# Mutating an antibody Fv against a bacterial four helix bundle protein

The target is a bacterial four helix bundle protein: MPRYEELGVWQLANKLVMEVCRIVNQYPREATCNDLAIQMKGSAMGVAMNIAEGHSQQTLDEYRHFLEAAMNSLRDIILFLRISHQNQLINEASYNFLLKEYERVKCLVLSIVKWIENETNNSAIAA

The starting Fv, with heavy and light chains each numbered sequentially: VH: EVQLVQSGAEVKKPGESLKISCKGSGYISIKDGIGWVRQMPGKGLEWMGIIIPFISLIRYSPSFQGQVTISADKSITTAYLQWSSLKASDTAMYYCARKEPGGPSVFQHWGQGTLVTVSS VL: DIVMTQTPLSSPVTLGQPASISCRSSQSVVNSNGKTKLYWLQQRPGQPPRLLIYEVSNRASGVPDRFSGSGAGTDFTLKISRVEAEDVGVYYCMQSLKYPYTFGGGTKVEIK

Folding the sequences together gives this model.
């Protein structure tokens, strides 16, 4: 099994891709709603893919770079969930569930980024 | 003061499984990494791999990928090195070492070593 | 993988005389913040390794000032200004920039 598949934050992000796909497949086929659905799937996939790609890197600097890209995708999917909710494209229960789960992914990714920043930056204390 | 205490010496036969441990005492952070180092008799140090539980990171040297399993318990105070089927060539001293996150030293604390003898 | 090459393999030294150990990395070990992830370990006979020098030139806590590290790019040196009996052992360089971490082959310092 690829090593990123053992990563809890990736498993969560990957599960959420399927949930987003299931929900946006029910959106009206109007051009605006279809564009939103496409962007939501792309952002959800971007979260999972950037976590996986970052986890596979050989340096912590490269890992952080991909996690920052995952943070950008998290910002986007959270915004799109709010837009979907405000336009009554997703019911209250599904909205609250996905928002809570993506906020949890965001906190986990930020924790890793902060850990990496400490590891890569903090050598001058002893000097 | 952090101390790493490894499990005792092991004498095994080829084909047997083994799991050795490295337990931290004193202050141990879930953000610390535990690395494993092999030293074959009369030879140099070989980095086997590391686990950093907080970020769910496990990395192996290519020579050990698929040969051993590195893990930690949920309390993060104990890390493990495990073989499913030992070979005579696994006879060596095995050290664990603690990697502090963001600190000035990579492996400041070392366990006492666990001698594993695999006799054919 | 980053290959770490140490020379010499053995350094017999008269007490009170200097010793110098070289380590060469197969590629840069400098991270994006300009930190050089190059370390020196000491292993006395029958003991676990211990950290001597971190990030090229910084002595770890409790390491005497007769130990010094230097270098840049891919070429690094550990020097012992006046070898003492307690300095007998094997010295390793290692890098922690890129997984897997890698050690040099070791340099044995012994009293002749």
């Amino acid at each position: 099994m690829p090593r990123y598949e053992e990563l809890g934050v990736w498993q969560l992000a990957n599960k959420l891709v399927m949930e987003v796909c299931r929900i946006v497949n029910q959106y009206p086929r109007e051009a605006t709603c279809n564009d939103l659905a496409i962007q939501m799937k792309g952002s959800a996939m971007g979260v999972a893919m950037n976590i996986a790609e970052g986890h596979s890197q050989q340096t912590l600097d490269e890992y952080r770079h991909f996690l920052e890209a995952a943070m950008n995708s998290l910002r986007d999917i959270i915004l799109f969930l709010r837009i979907s909710h405000q336009n009554q494209l997703i019911n209250e229960a599904s909205y609250n569930f996905l928002l809570k789960e993506y906020e949890r992914v965001k906190c986990l990714v930020l924790s890793i980024v902060k850990w990496i920043e400490n590891e890569t930056n903090n050598s001058a204390i002893a000097a | 003061e952090v101390q790493l205490v490894q499990s005792g010496a092991e004498v095994k036969k080829p084909g047997e499984s083994l799991k050795i441990s490295c337990k931290g005492s004193g202050y141990i952070s879930i953000k610390d990494g535990i690395g494993w180092v092999r030293q074959m008799p009369g030879k140099g140090l070989e980095w086997m791999g590391i686990i950093i539980p907080f970020i769910s990171l496990i990395r192996y040297s290519p020579s050990f990928q698929g040969q051993v399993t590195i893990s930690a318990d949920k309390s993060i105070t104990t890390a493990y090195l495990q073989w499913s089927s030992l070979k005579a060539s696994d006879t060596a001293m095995y050290y664990c070492a603690r990697k502090e996150p963001g600190g000035p030293s990579v492996f400041q604390h070392w366990g006492q070593g666990t001698l594993v003898t695999v006799s054919s | 993988d980053i290959v770490m090459t140490q020379t010499p393999l053995s350094s017999p030294v008269t007490l009170g005389q200097p010793a110098s150990i070289s380590c060469r990395s197969s590629q840069s070990v400098v991270n994006s913040n300009g930190k050089t992830k190059l370390y020196w370990l000491q292993q006395r006979p029958g003991q676990p390794p211990r950290l001597l020098i971190y990030e090229v030139s910084n002595r770890a806590s409790g390491v005497p000032d007769r130990f010094s590290g230097s270098g840049a790019g891919t070429d690094f040196t550990l020097k012992i200004s006046r070898v003492e009996a307690e300095d007998v052992g094997v010295y390793y360089c290692m890098q922690s920039l890129k997984y897997p971490y890698t050690f040099g082959g070791g340099t044995k310092v012994e009293i002749k």

All structures and binding effects described here are computed, not measured.

## Design 1

Q: Light L97, in CDR-L3, only grazes target Q58 and T59. What does L97→Y do?

A: It is predicted to improve binding and becomes the current lead. Y97 rests against target T59, probably because the larger ring reaches a surface that leucine scarcely meets.

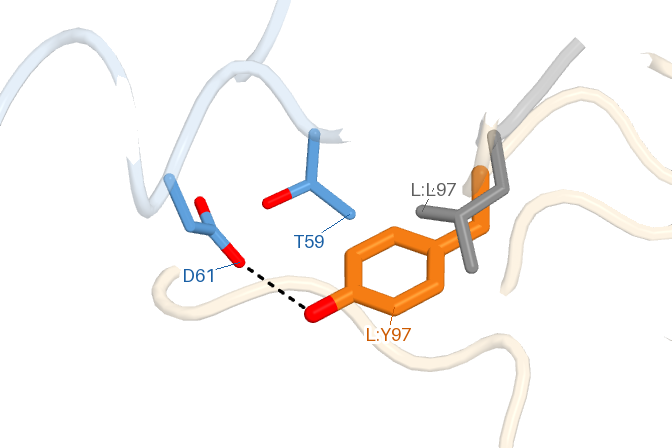
Light L97→Y beside target T59 and D61, with the old side chain gray, the new one orange and target residues blue. Each close-up shows one of several predicted models, with close polar atoms joined by dashes; the text goes by what most predictions agree on, which may be fewer bonds.

## Design 2

Q: Light N33, in CDR-L1, hydrogen-bonds to target T120 and N121. How does N33→S fare?

A: The predicted effect is neutral, so the current lead stays. Serine touches both residues and keeps the bond to N121, suggesting that a smaller polar group suffices.

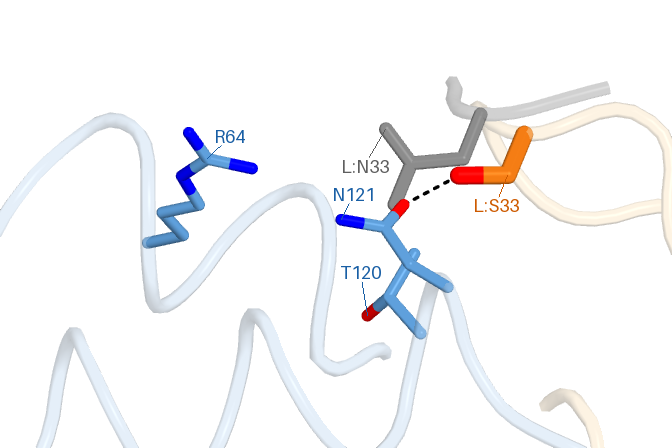
Light N33→S beside target R64, T120 and N121.

## Design 3

Q: Heavy R59 (CDR-H2) hydrogen-bonds to the target backbone at H55 and Q57, as light N31 (CDR-L1) does at T120. What follows from heavy R59→I + light N31→K?

A: The calculation strongly disfavors the pair and yields no reliable binding geometry. Isoleucine cannot supply arginine's hydrogen bonds, and lysine may be too long to replace asparagine; either could be responsible.

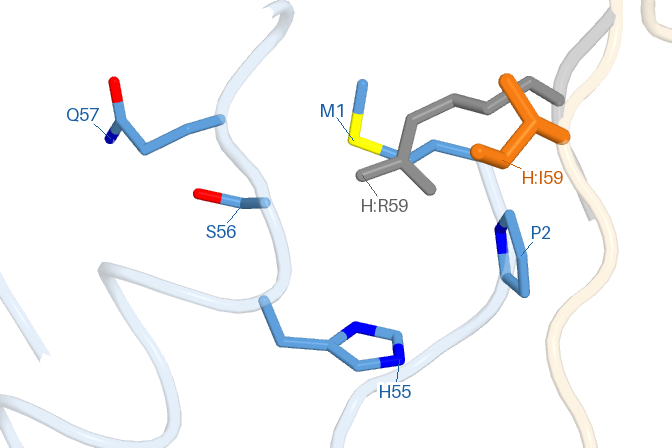
Heavy R59→I near target H55 and Q57, with the variant overlaid on the earlier pose.

## Design 4

Q: Light N33 bonds to target T120 and N121, and light Y97 lies against target T59. What about light N33→E + Y97→Q?

A: This is a poorer predicted binder, with uncertain placement. Losing the ring may cost packing, or the new negative charge may suit its neighbors badly.

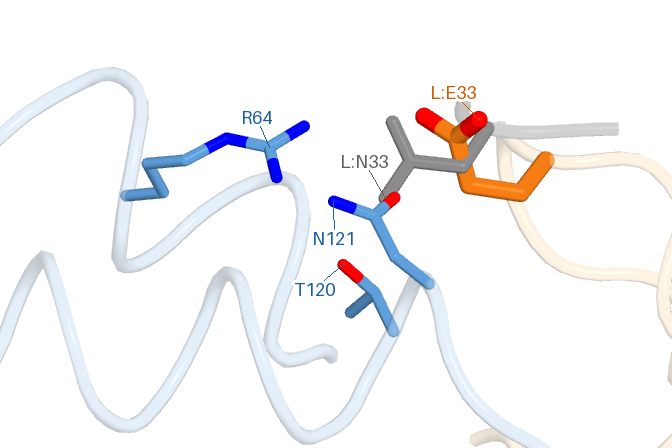
Light N33→E beside target R64, T120 and N121.

## Design 5

Q: In CDR-H2, heavy F54 contacts target W115 and heavy R59 bonds to the target backbone. In CDR-H3, heavy G103 skims target N122 and A124, and heavy P104 meets target I125. How does heavy F54→I + R59→M + G103→H + P104→V compare?

A: It is computed to be unfavorable. No dependable complex emerges, so lost aromatic packing, lost hydrogen bonds and a reshaped loop all remain possible causes.

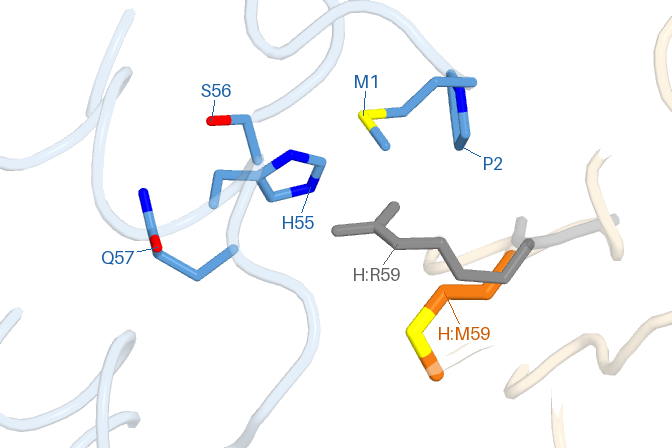
Heavy R59→M near target H55 and Q57, with the variant overlaid on the earlier pose.

## Design 6

Q: Heavy S105, in CDR-H3, brushes target E119. Does S105→G matter?

A: Predicted binding hardly changes, and the mutation is not kept. Glycine makes no lasting contact, while heavy P101 now meets target W115. The serine hydroxyl seems dispensable here.

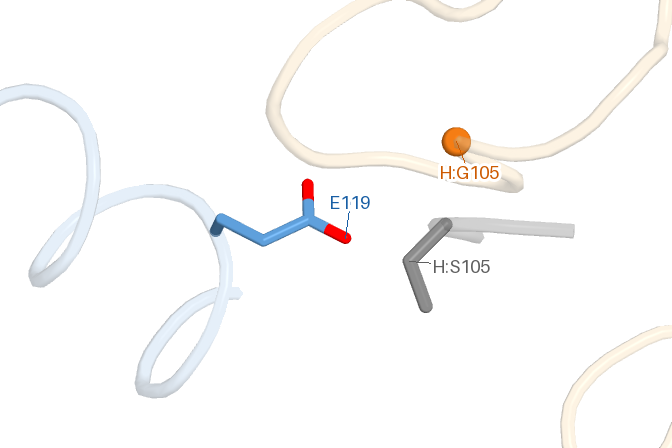
Heavy S105→G beside target E119.

## Design 7

Q: Light K35 (CDR-L1) skims target T120, N121 and S123, and light K98 (CDR-L3) lies along target Q58 and T59. What does light K35→S + K98→R do?

A: The pair is favored by the calculation and carried forward. Light S35 contacts target N122, light R98 hydrogen-bonds to target Q58 while still touching T59, and light E55 gains a bond to the target S123 backbone. Arginine's extra hydrogen-bond donors may help, but neither mutation is tested alone.

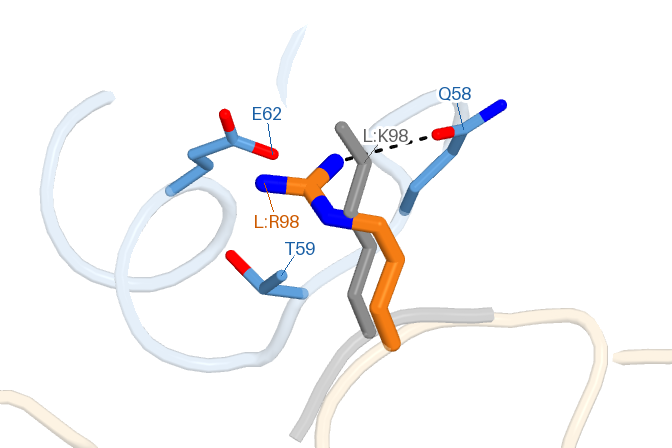
Light K98→R beside target Q58, T59 and E62.

## Design 8

Q: Heavy S105 now bonds to target E119. Light S35 contacts target N122, light R98 engages target Q58 and T59, and light A60 (CDR-L2) has no stable contact. What comes of heavy S105→G + light S35→K + light A60→Y + light R98→K?

A: The calculation finds little difference, and the current lead stands. Light K35 meets target N121 and light K98 meets target Q58 and T59; heavy G105 grazes target E119, and light Y60 makes no lasting contact. The contacts do not clearly explain why undoing design 7 costs so little here.

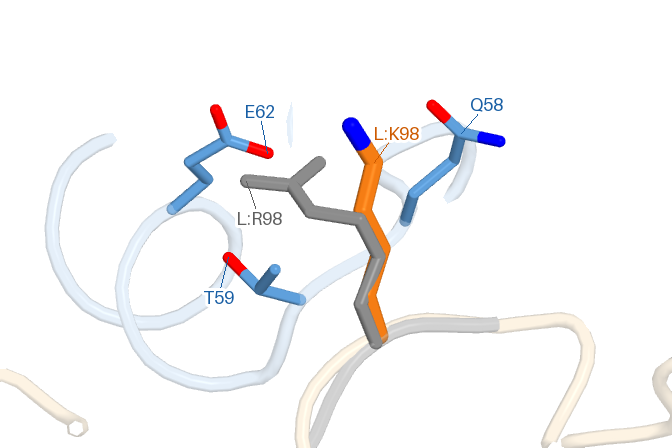
Light R98→K beside target Q58, T59 and E62.

## Design 9

Q: Light S35 sits against target N122. What is the effect of S35→T?

A: It is computed to be neutral and is set aside. Threonine only brushes target T120, N121 and N122, so its extra methyl group apparently finds nothing useful to fill.

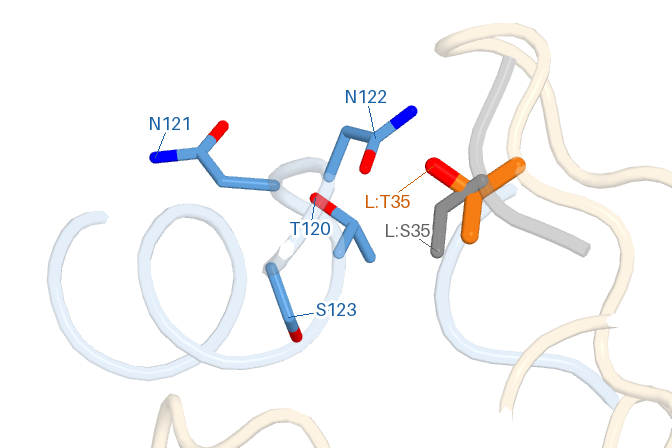
Light S35→T beside target T120 through S123.

## Design 10

Q: Heavy S56, in CDR-H2, nestles against target E6 and L7, and its backbone bonds to target H55. How does S56→G fare?

A: It is predicted to impair binding. Glycine retains only a faint touch on target L7, and heavy I55 loses its backbone bond to target H55. Removing the side chain probably sacrifices packing and loosens the loop.

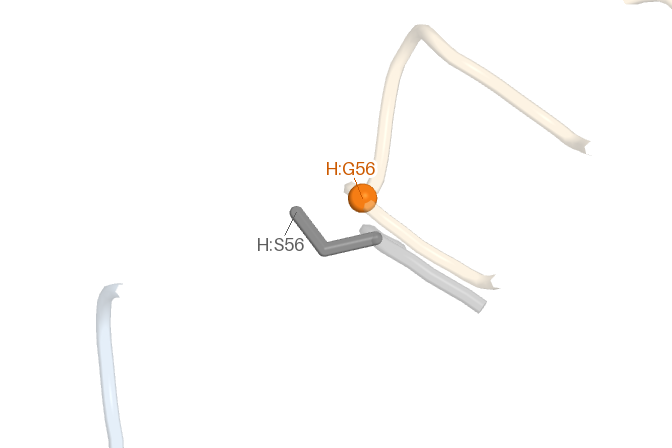
Heavy S56→G, with the old binder overlaid on the new pose.

## Design 11

Q: Heavy S105, light N31 and light R98 hydrogen-bond to target E119, T120 and Q58, respectively, while light framework residue Y54 grazes target S123. What about heavy S105→H + light N31→H + light Y54→H + light R98→Y?

A: The predicted effect is strongly negative, with no trustworthy docking. Three hydrogen-bonding side chains become rings that may fit poorly, though the blame cannot be divided.

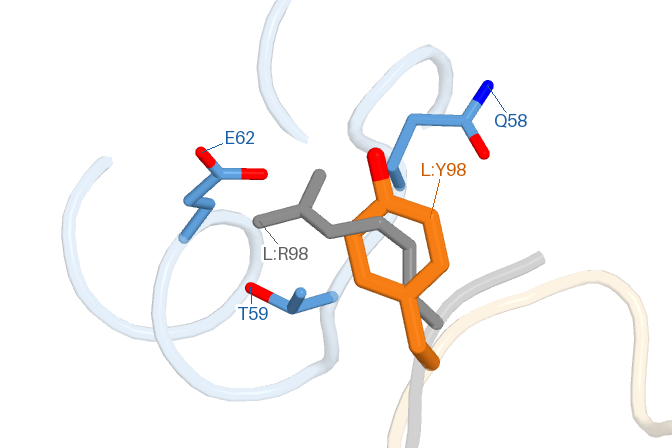
Light R98→Y beside target Q58, T59 and E62.

## Design 12

Q: In CDR-H3, heavy K99 forms a salt bridge with target E119 and heavy P104 contacts target S123. Light Y97 and R98 both touch target T59 and bond to target D61 and Q58, respectively. How does heavy K99→L + heavy P104→R + light Y97→L + light R98→N compare?

A: It is a much poorer predicted binder and cannot be placed reliably. Leucine can form neither the salt bridge nor tyrosine's hydrogen bond, plausibly weakening two patches at once.

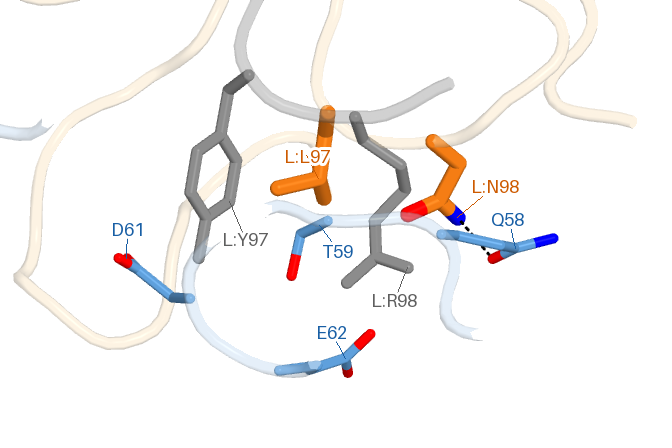
Light Y97→L + R98→N beside target Q58, T59, D61 and E62.

## Design 13

Q: Heavy E100, P101 and Q108, in CDR-H3, lack stable target contacts, and light S35 touches target N122. What does heavy E100→V + heavy P101→S + heavy Q108→E + light S35→K do?

A: The set is computed to be favorable and becomes the current lead. Heavy S101 hydrogen-bonds to target W115 and E119, heavy V100 grazes that same E119, and light K35 meets target N121; heavy E108 has no steady partner. The new hydroxyl is a plausible contributor, but its effect is not isolated.

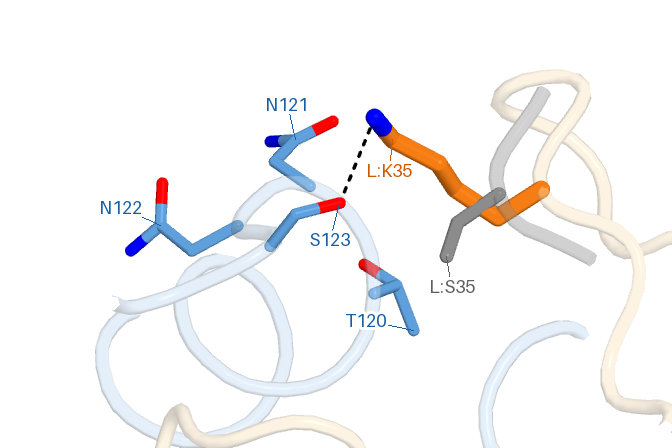
Light S35→K beside target T120 through S123.

## Design 14

Q: Heavy L57 (CDR-H2) skims target H55, and heavy S101 bonds to target W115 and E119. What follows from heavy L57→I + S101→R?

A: The pair is predicted to impair binding severely. Heavy I57 meets target Y63, while heavy R101 loses serine's bonds and merely brushes target I125. Heavy K31 and F54 also stop packing against target W115, suggesting that the bulky arginine, the branched isoleucine or both shift the interface.

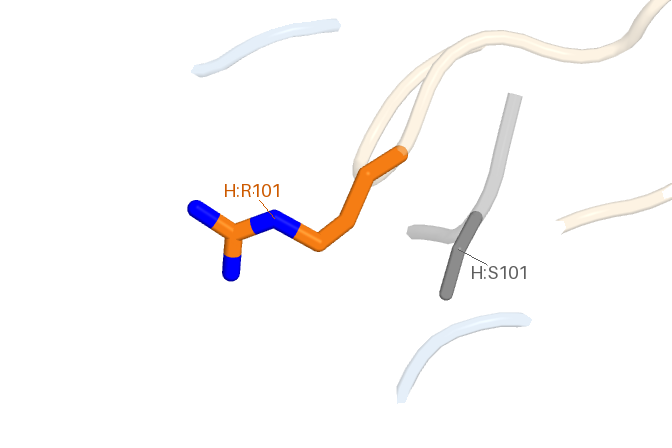
Heavy S101→R, with the old binder overlaid on the new pose.

## Design 15

Q: Light N33 touches and bonds to target T120 and N121, whereas light Y101 (CDR-L3) has no stable contact. How does light N33→S + Y101→W fare?

A: The predicted effect is positive, and both mutations are kept. Light S33 holds target N121, and light W101 makes no lasting contact. Heavy G102 gains a backbone bond to target N122, while heavy P104 and light Y54 meet target I125. Since N33→S was neutral in an earlier background, tryptophan may help indirectly, perhaps by adjusting neighboring loops.

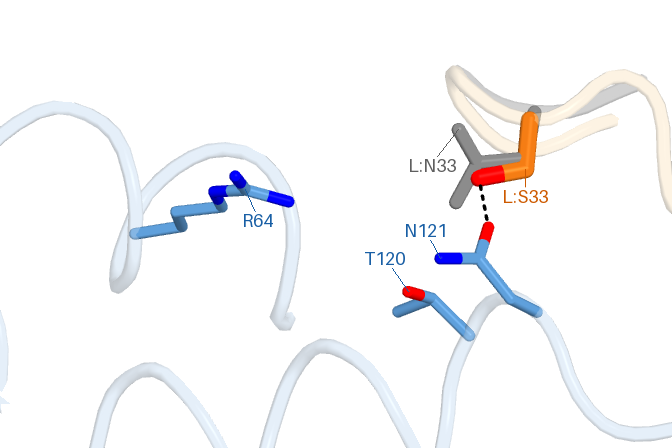
Light N33→S beside target R64, T120 and N121.

## Design 16

Q: Heavy F54 lies against target I112 and W115. Light S33 and Y97 bond to target N121 and D61, respectively, and light R98 now forms a salt bridge with target E62. What about heavy F54→R + light S33→F + light Y97→G + light R98→L?

A: The combination is heavily disfavored by the calculation, and its placement is unresolved. Putting charge on a hydrophobic patch while stripping polar partners elsewhere probably creates several mismatches.

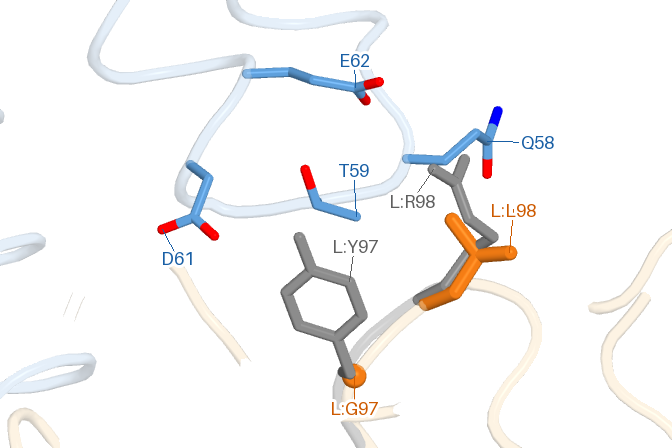
Light Y97→G + R98→L near target Q58, T59, D61 and E62, with the variant overlaid on the earlier pose.

## The final lead and what the predictions favor

Design 15 is the best overall and a far better predicted binder than the start. It carries heavy E100→V + P101→S + Q108→E and light N33→S + L97→Y + K98→R + Y101→W.

Its sequence: VH: EVQLVQSGAEVKKPGESLKISCKGSGYISIKDGIGWVRQMPGKGLEWMGIIIPFISLIRYSPSFQGQVTISADKSITTAYLQWSSLKASDTAMYYCARKVSGGPSVFEHWGQGTLVTVSS VL: DIVMTQTPLSSPVTLGQPASISCRSSQSVVNSSGKTKLYWLQQRPGQPPRLLIYEVSNRASGVPDRFSGSGAGTDFTLKISRVEAEDVGVYYCMQSYRYPWTFGGGTKVEIK

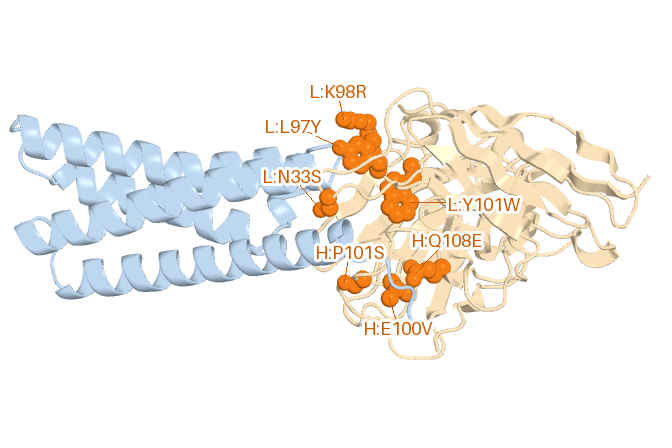
The final complex, with the target pale blue, the binder pale orange and side chains that differ from the start as orange spheres.

The predictions favor hydrophobic cover for target I112 and W115, supplied by heavy I52, F54 and I55, with polar contacts around it. Heavy S56 and R59 and light N31 bond to the target backbone, and positively charged heavy K99 pairs with target E119. Along target Q58 to E62, the favored arrangement has tyrosine at light 97, a long basic side chain at light 98, and hydrogen bonds from light S32 and the light Y99 backbone.

Small polar residues appear to suit heavy 101 and light 33, tryptophan at light 101 may give indirect support, and light 35 tolerates lysine, serine or threonine. The calculation disfavors glycine at heavy 56. On evidence from combined mutations only, it also argues against arginine at heavy 101, larger residues at light 31, nonpolar residues at heavy 59 or 99, and loss of the aromatic ring at heavy 54.